The starting design was a 68-residue minibinder that lay against its target, a phage head-tail joining protein domain-containing protein from Planctopirus, mainly along the binder's second helix. All structures and binding effects described here were computed, and none is an experimental finding.

Target sequence: MDMSDSISAALHTMKLINGATVIYRRGNQSVELVGVRGQSKQRGYNADGLEITWQSHEWTFHSDELELAGTVITPTRGDTIEETIDGQLRVYAVTHLNPAQQPYEWEDFRGLVTRIHNVLQSVT

Starting design: MTFEEIKEGFANLPKPKSKKEGMERYIAFVIMMERHIDYYDDKEGEHKKEVEKMKKKIEKEIKEEFGQ

Backbone model:
Amino acid sequence: MDMSDSISAALHTMKLINGATVIYRRGNQSVELVGVRGQSKQRGYNADGLEITWQSHEWTFHSDELELAGTVITPTRGDTIEETIDGQLRVYAVTHLNPAQQPYEWEDFRGLVTRIHNVLQSVT
Amino acid sequence: MTFEEIKEGFANLPKPKSKKEGMERYIAFVIMMERHIDYYDDKEGEHKKEVEKMKKKIEKEIKEEFGQ
Repeated sequence: MDMSDSISAALHTMKLINGATVIYRRGNQSVELVGVRGQSKQRGYNADGLEITWQSHEWTFHSDELELAGTVITPTRGDTIEETIDGQLRVYAVTHLNPAQQPYEWEDFRGLVTRIHNVLQSVT
Repeated sequence: MTFEEIKEGFANLPKPKSKKEGMERYIAFVIMMERHIDYYDDKEGEHKKEVEKMKKKIEKEIKEEFGQ
């Protein structure tokens, strides 16, 4: 058993503790998933070379469950993640932390677990 | 989730049935706790110290229950 398999199985445990049912949406296509919400602290440097930090909101899924219309996809800007809590619809927009980077990261080397960067866009 | 709610979530899980399941739980614990500590200011490092103790305890329990 390699570390990727262990990380993928560990996400199952994380879903049991802190999983939420969400709808992943791209245009007219959607899929219902269980994901794990999270946060991470990000580090970078401003124009003066000073270290800055900011918070990143994240949704984590098994990569093979990110499937729209029979095709496993990778997250892109324009996708949304929807969660309903106590009758309120929360819409999270998939977003880049850095314009030069993708809006997601793999937790493991083989890409079995996808961690998606996002921001809360609306609550209705 | 608060630090205590994460701890309670793990404490309420059924006992692992194998070394593999125990290790998977250990990895999940590390991921959830270290991200939580990194995200929230951990004054005086008290949560980090507690997490390190819990990690060692979990490692010991896996070795005692499943060998090695």

Binder residues Glu24, Ile27, Ala28, Ile31 and Met32 followed a largely nonpolar helical face of the target, running from Ser6 to Ile17. The binder's Met1, Phe10 and Leu13 also gathered around target Ile17. Farther along the second helix, Arg35, Asp38 and Tyr39 met a more polar surface of target strands and a loop. This design was the first incumbent, the best so far, from which candidates were made and against which they were judged.

## Candidate 1: Ala28→Val

Ala28, in the binder's second helix, rested against target Ala10 and Thr13. Replacing it with valine was predicted to impair binding severely, and no reliable bound arrangement emerged. The helices probably approached too closely here to admit a branched side chain, and valine also favors helices less than alanine does.

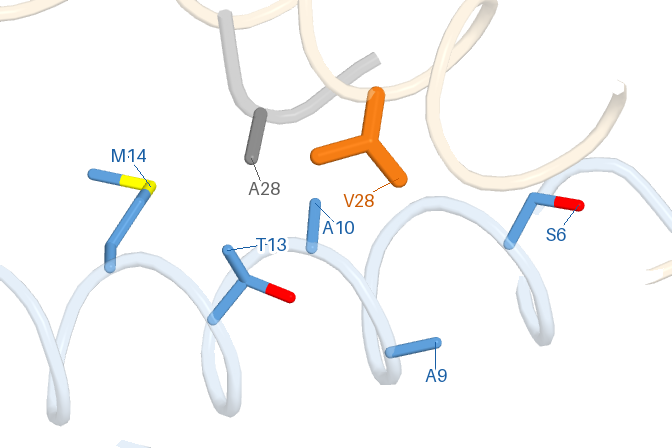
Binder Ala28→Val, with the old side chain in gray, the new one in orange and target residues, including Ala10 and Thr13, in blue. In every panel, a dashed line is a polar contact in that particular model; the text counts only contacts that most of the models share.

## Candidate 2: Arg35→Gln

Glutamine replaced binder Arg35, which formed a salt bridge with target Glu107 while lying near the positive charge of target Arg115. The result was a predicted loss, with the binder's placement left uncertain. Any relief of repulsion was apparently outweighed by giving up the long, charged side chain that reached Glu107.

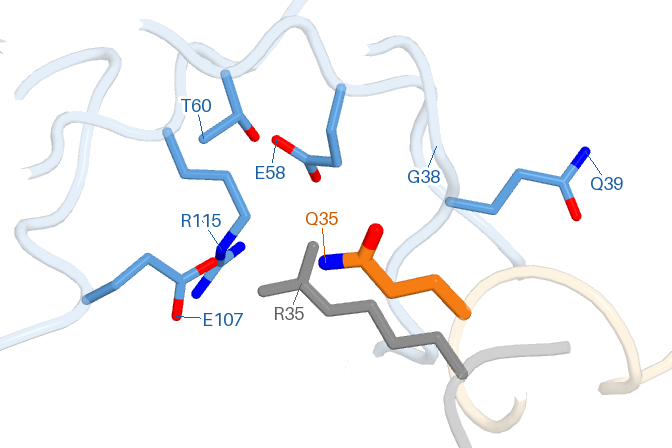
Binder Arg35→Gln near target Gln39, Glu107 and Arg115.

## Candidate 3: Phe10→Tyr

Phe10, in the binder's first helix, leaned on target Ile17. Substituting tyrosine brought a large predicted loss, and the complex could not be modelled with confidence. Tyrosine adds only a hydroxyl, but burying that group without a hydrogen-bond partner is costly, which may have been the difficulty here.

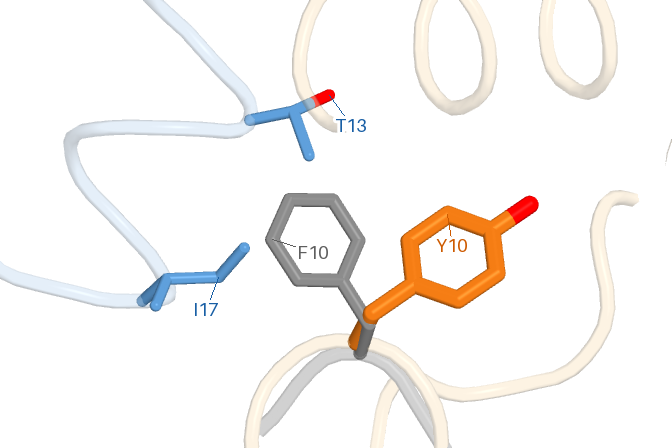
Binder Phe10→Tyr beside target Thr13 and Ile17.

## Candidate 4: Thr2→Ser

Serine took the place of binder Thr2, a loop residue with no consistent target contact. Predicted binding was essentially unchanged. Serine did not engage the target either, so the missing methyl group seemed unimportant, and the substitution was not kept.

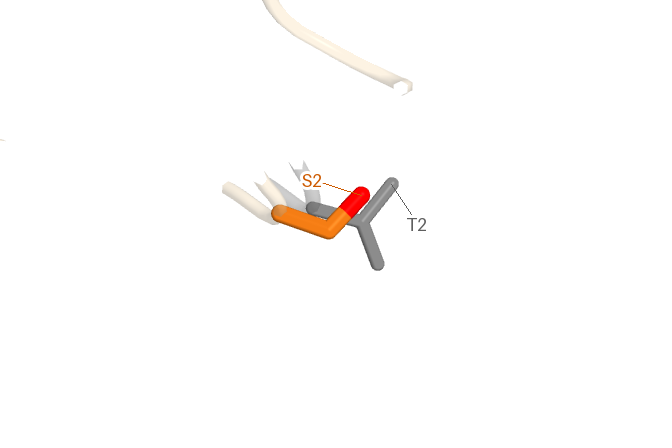
Binder Thr2→Ser, with no target residue near enough to be drawn.

## Candidate 5: Leu13→His

From a binder loop, Leu13 nestled against target Leu16 and Ile17. Histidine at this position was predicted to impair binding greatly. No dependable complex was obtained, but a flat, polar ring would plausibly fit these aliphatic neighbors less well than leucine.

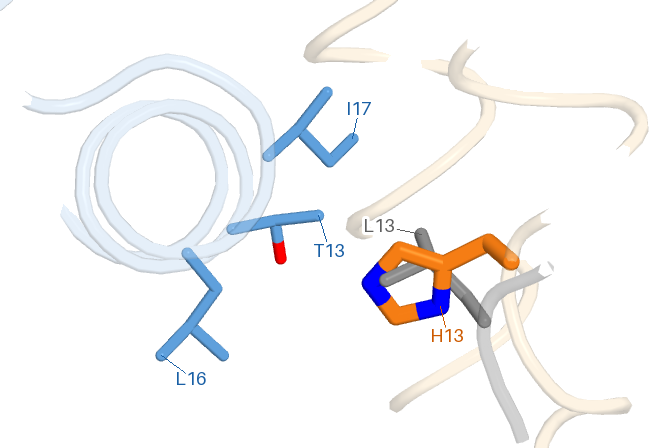
Binder Leu13→His beside target Thr13, Leu16 and Ile17.

## Candidate 6: Met32→Tyr

This candidate put tyrosine in place of Met32, which extended from the binder's second helix to target Met14 and Ile17. A predicted loss followed, without a well-defined binding position. Methionine is slim, flexible and nonpolar, and a rigid ring with a polar tip probably could not settle into the same space.

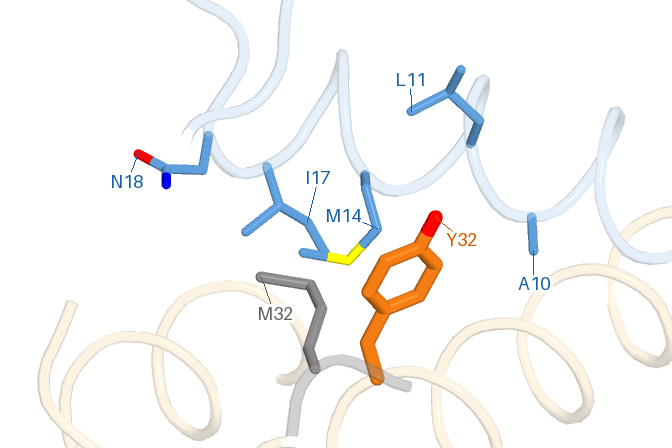
Binder Met32→Tyr near target Met14, Ile17 and Asn18.

## Candidate 7: Glu24→Tyr

Glu24, early in the binder's second helix, touched target Ala9. Changing it to tyrosine left predicted binding about level. The ring kept that contact and also reached target Ser6, suggesting that extra coverage at this edge of the interface was worth little. Glutamate was retained.

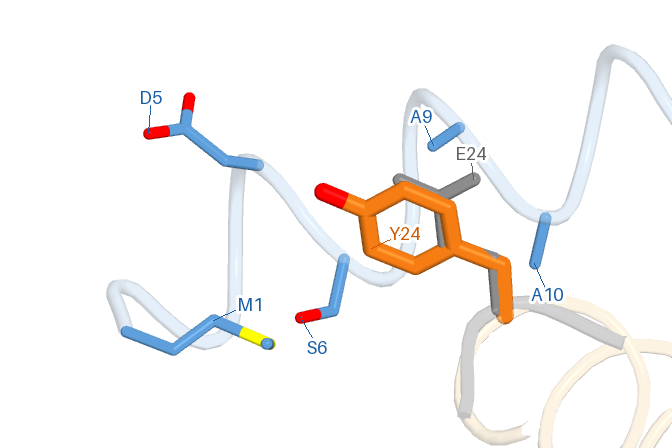
Binder Glu24→Tyr near target Ser6 and Ala9.

## Candidate 8: Arg35→Lys

Lysine, also positively charged, replaced binder Arg35, the salt-bridge partner of target Glu107. The predicted loss was large, and the binder found no convincing seat on the target. Charge alone seemed insufficient, perhaps because lysine lacks arginine's reach and its flat, hydrogen-bonding guanidinium group. The starting design remained the incumbent.

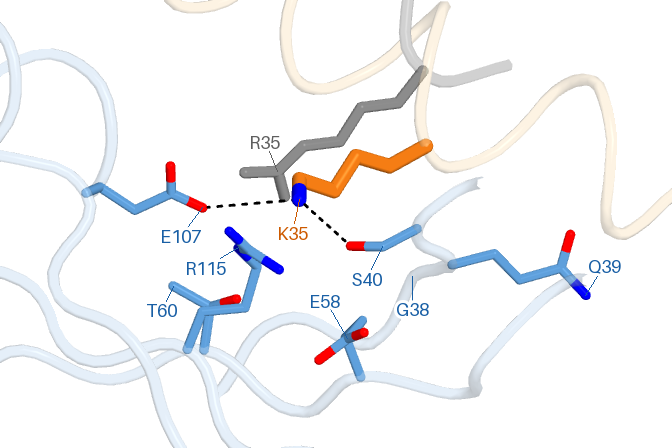
Binder Arg35→Lys near target Gln39, Ser40, Glu107 and Arg115.

## Candidate 9: Ile6→Leu

Ile6, in the binder's first helix, had no lasting contact with the target. Exchanging it for its isomer leucine was predicted to improve binding greatly, and this candidate became the incumbent.

Leu6 itself only grazed target Ile17. Elsewhere, binder Arg35 gained packing against target Gln39 and Ser40, binder Asp38 formed a salt bridge with target Arg43, and binder Met1 lost contact with target Ile17. Leucine's own light touch hardly explained the gain. Its shape or stronger helical preference may have adjusted the binder's fold and so seated the second helix better.

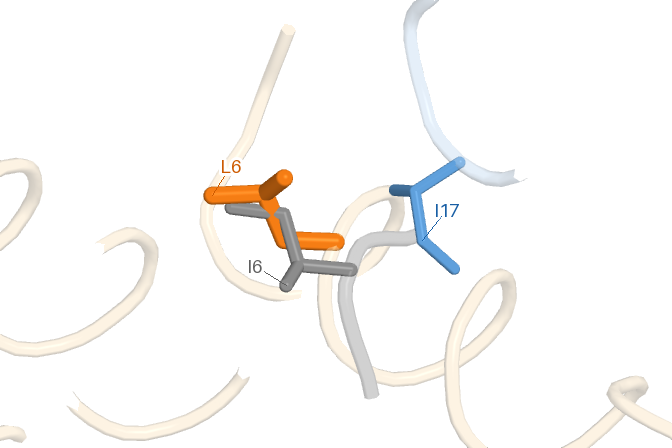
Binder Ile6→Leu near target Ile17.

## Candidate 10: Arg35→Lys with Leu6

Lysine was tried again at binder position 35, where arginine now lay against target Gln39, Ser40 and Arg115 while pairing with Glu107. Once more there was a large predicted loss.

Lysine kept the salt bridge but none of the packing. The contacts of binder Lys20 with target Met1, binder Ile27 with target Ala10 and binder Asp38 with target Arg43 also disappeared. Since the charge pair at position 35 survived, the result supported the inference that arginine's shape mattered too.

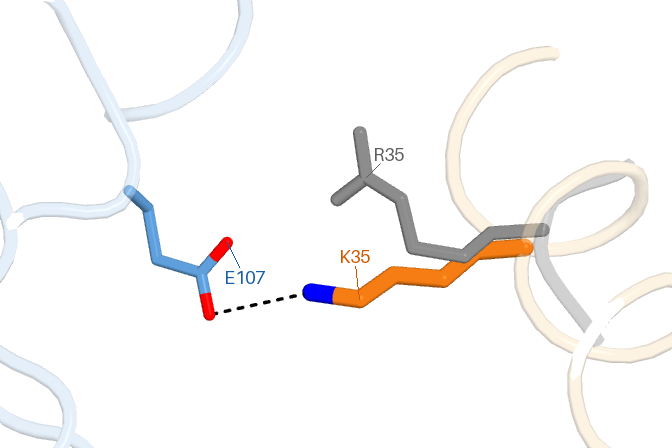
Binder Arg35→Lys near target Glu107, with the old binder superimposed on the new pose.

## Candidate 11: Tyr40→Glu

In the incumbent's second helix, Tyr40 was hydrogen-bonded to target Gln39. Substituting glutamate made no appreciable difference to predicted binding. Glu40 had no stable target contact and binder Arg35 stopped packing against target Gln39, but binder Tyr39 gained a hydrogen bond to that residue, possibly compensating. The substitution was not carried forward.

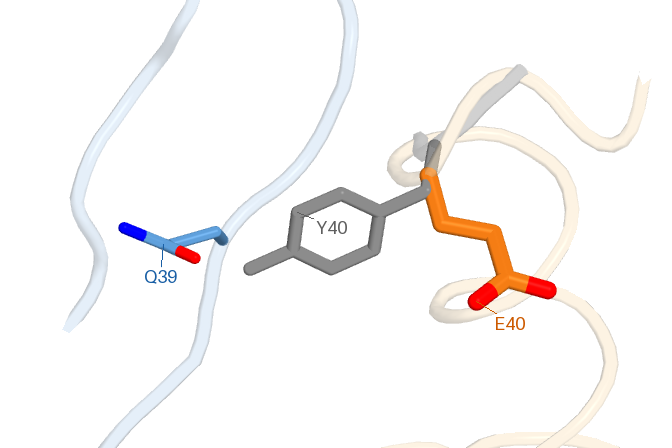
Binder Tyr40→Glu near target Gln39.

## Candidate 12: Met32→Lys

Binder Met32, still lying against target Met14 and Ile17, was changed to lysine. This was predicted to impair binding sharply and yielded no trustworthy complex. Lysine is similarly unbranched and flexible, so the likely problem was bringing a charge into a hydrophobic contact.

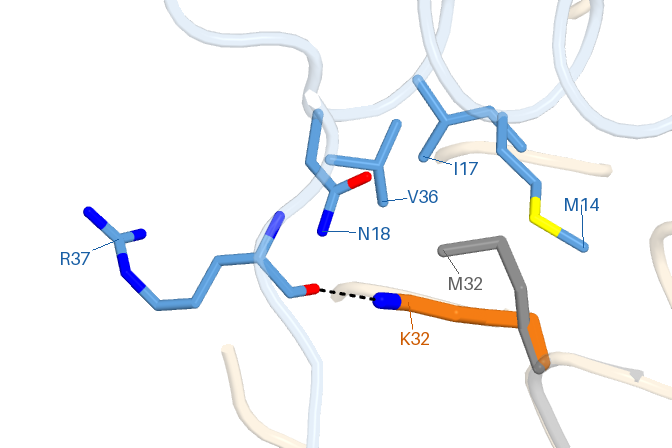
Binder Met32→Lys near target Met14, Ile17 and Val36.

## Candidate 13: Met32→Pro

Proline was next substituted for the same methionine, the binder's bridge between target Met14 and Ile17. A heavy predicted loss resulted, and the bound arrangement was unresolved. Proline lacks the backbone amide hydrogen needed within a helix, so it probably distorted the second helix as well as falling short of methionine's reach.

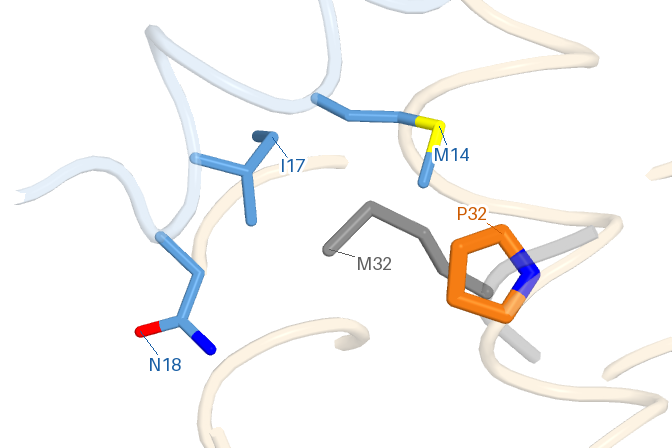
Binder Met32→Pro near target Met14, Ile17 and Asn18, with the variant superimposed on the earlier design's pose.

## Candidate 14: Arg25→Gln

Arg25, in the binder's second helix, only brushed target Thr13. Its replacement by glutamine gave a predicted gain, and the candidate, carrying both Leu6 and Gln25, became the incumbent. Glutamine touched Thr13 just as lightly, but binder Leu13 now packed against that target residue. A smaller, neutral side chain may have let the loop settle closer, although the contacts did not establish the cause.

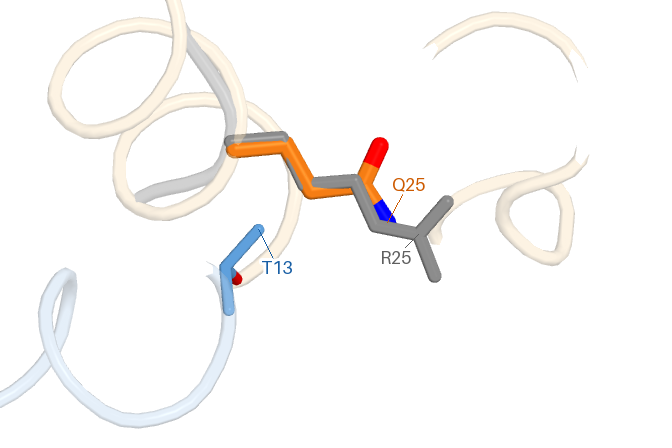
Binder Arg25→Gln near target Thr13.

## Candidate 15: Ile27→Met

Binder Ile27 sat against target Ser6 and Ala10. Methionine in its place was predicted to impair binding, so the incumbent stood.

Met27 held on to Ala10 but not Ser6. Binder Phe10 gained contact with target Thr13, and binder Arg35 gained backbone hydrogen bonding with target Gln39. However, binder Asp38 lost its links to target Lys41 and Arg43, and binder Tyr39 no longer rested on target Gln39. The less rigid side chain may have allowed the helix to shift, at a cost to its far end.

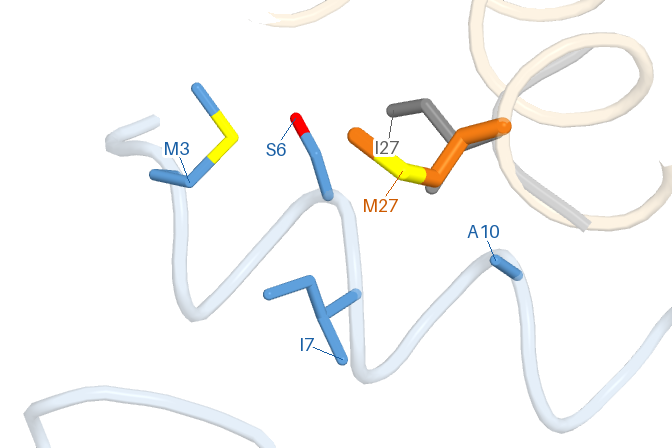
Binder Ile27→Met near target Ser6, Ile7 and Ala10.

## Candidate 16: Met32→Trp

Tryptophan replaced binder Met32 opposite target Met14 and Ile17. The substitution produced a large predicted loss.

The indole ring kept Met14 and reached target Val36, but left Ile17. Binder Phe10 gained contact with target Met14, and binder Tyr39 a backbone hydrogen bond with target Gln55. Meanwhile binder Leu13, Ile27 and Ile31 parted from target Leu16, Ala10 and Met14, respectively. The bulky ring appeared to make room for itself at the expense of the surrounding packing.

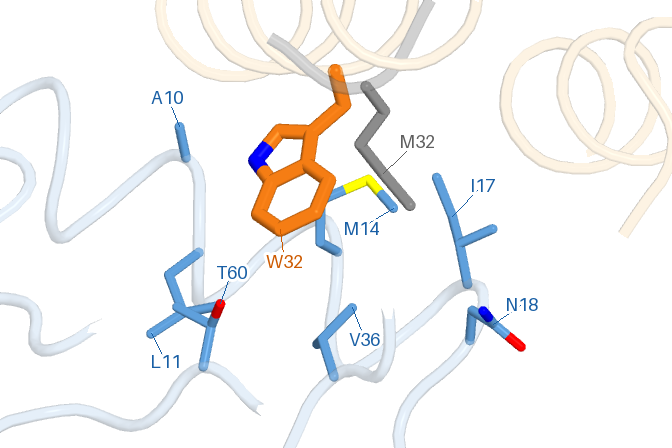
Binder Met32→Trp near target Met14, Ile17 and Val36.

## What the target wanted from a binder

The best design overall was candidate 14, which combined Ile6→Leu and Arg25→Gln. It showed a large predicted gain over the start, and its interface was modelled with confidence.

Final design: MTFEELKEGFANLPKPKSKKEGMEQYIAFVIMMERHIDYYDDKEGEHKKEVEKMKKKIEKEIKEEFGQ

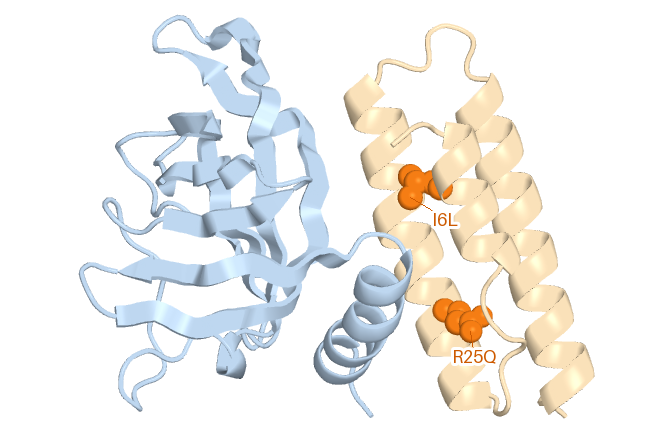
The whole final complex, with the target in pale blue, the binder in pale orange and the side chains changed by Ile6→Leu and Arg25→Gln as orange spheres.

Along the target helix, the predictions favored closely fitted nonpolar side chains on the binder: Phe10 and Leu13 around target Ile17, a small Ala28 against target Ala10 and Thr13, a branched Ile27 over target Ser6 and Ala10, and a flexible Met32 between target Met14 and Ile17. Binder Ile31 also met target Met14 but was never varied.

On the polar surface, they favored arginine at binder position 35, which combined a salt bridge to target Glu107 with packing that lysine did not reproduce. Binder Asp38 engaged target Lys41 and Arg43, and binder Tyr39 met target Gln39, Ser40 and Gln55, though neither position was tested directly.

The predictions disfavored added polarity at binder positions 10 and 13, extra bulk at 28, and aromatic rings, lysine or proline at 32. Positions 2, 24 and 40 tolerated the substitutions tried. Both predicted gains came from the margins of the interface, so the favored binder kept its central contacts and refined their surroundings, with leucine at 6 and glutamine at 25.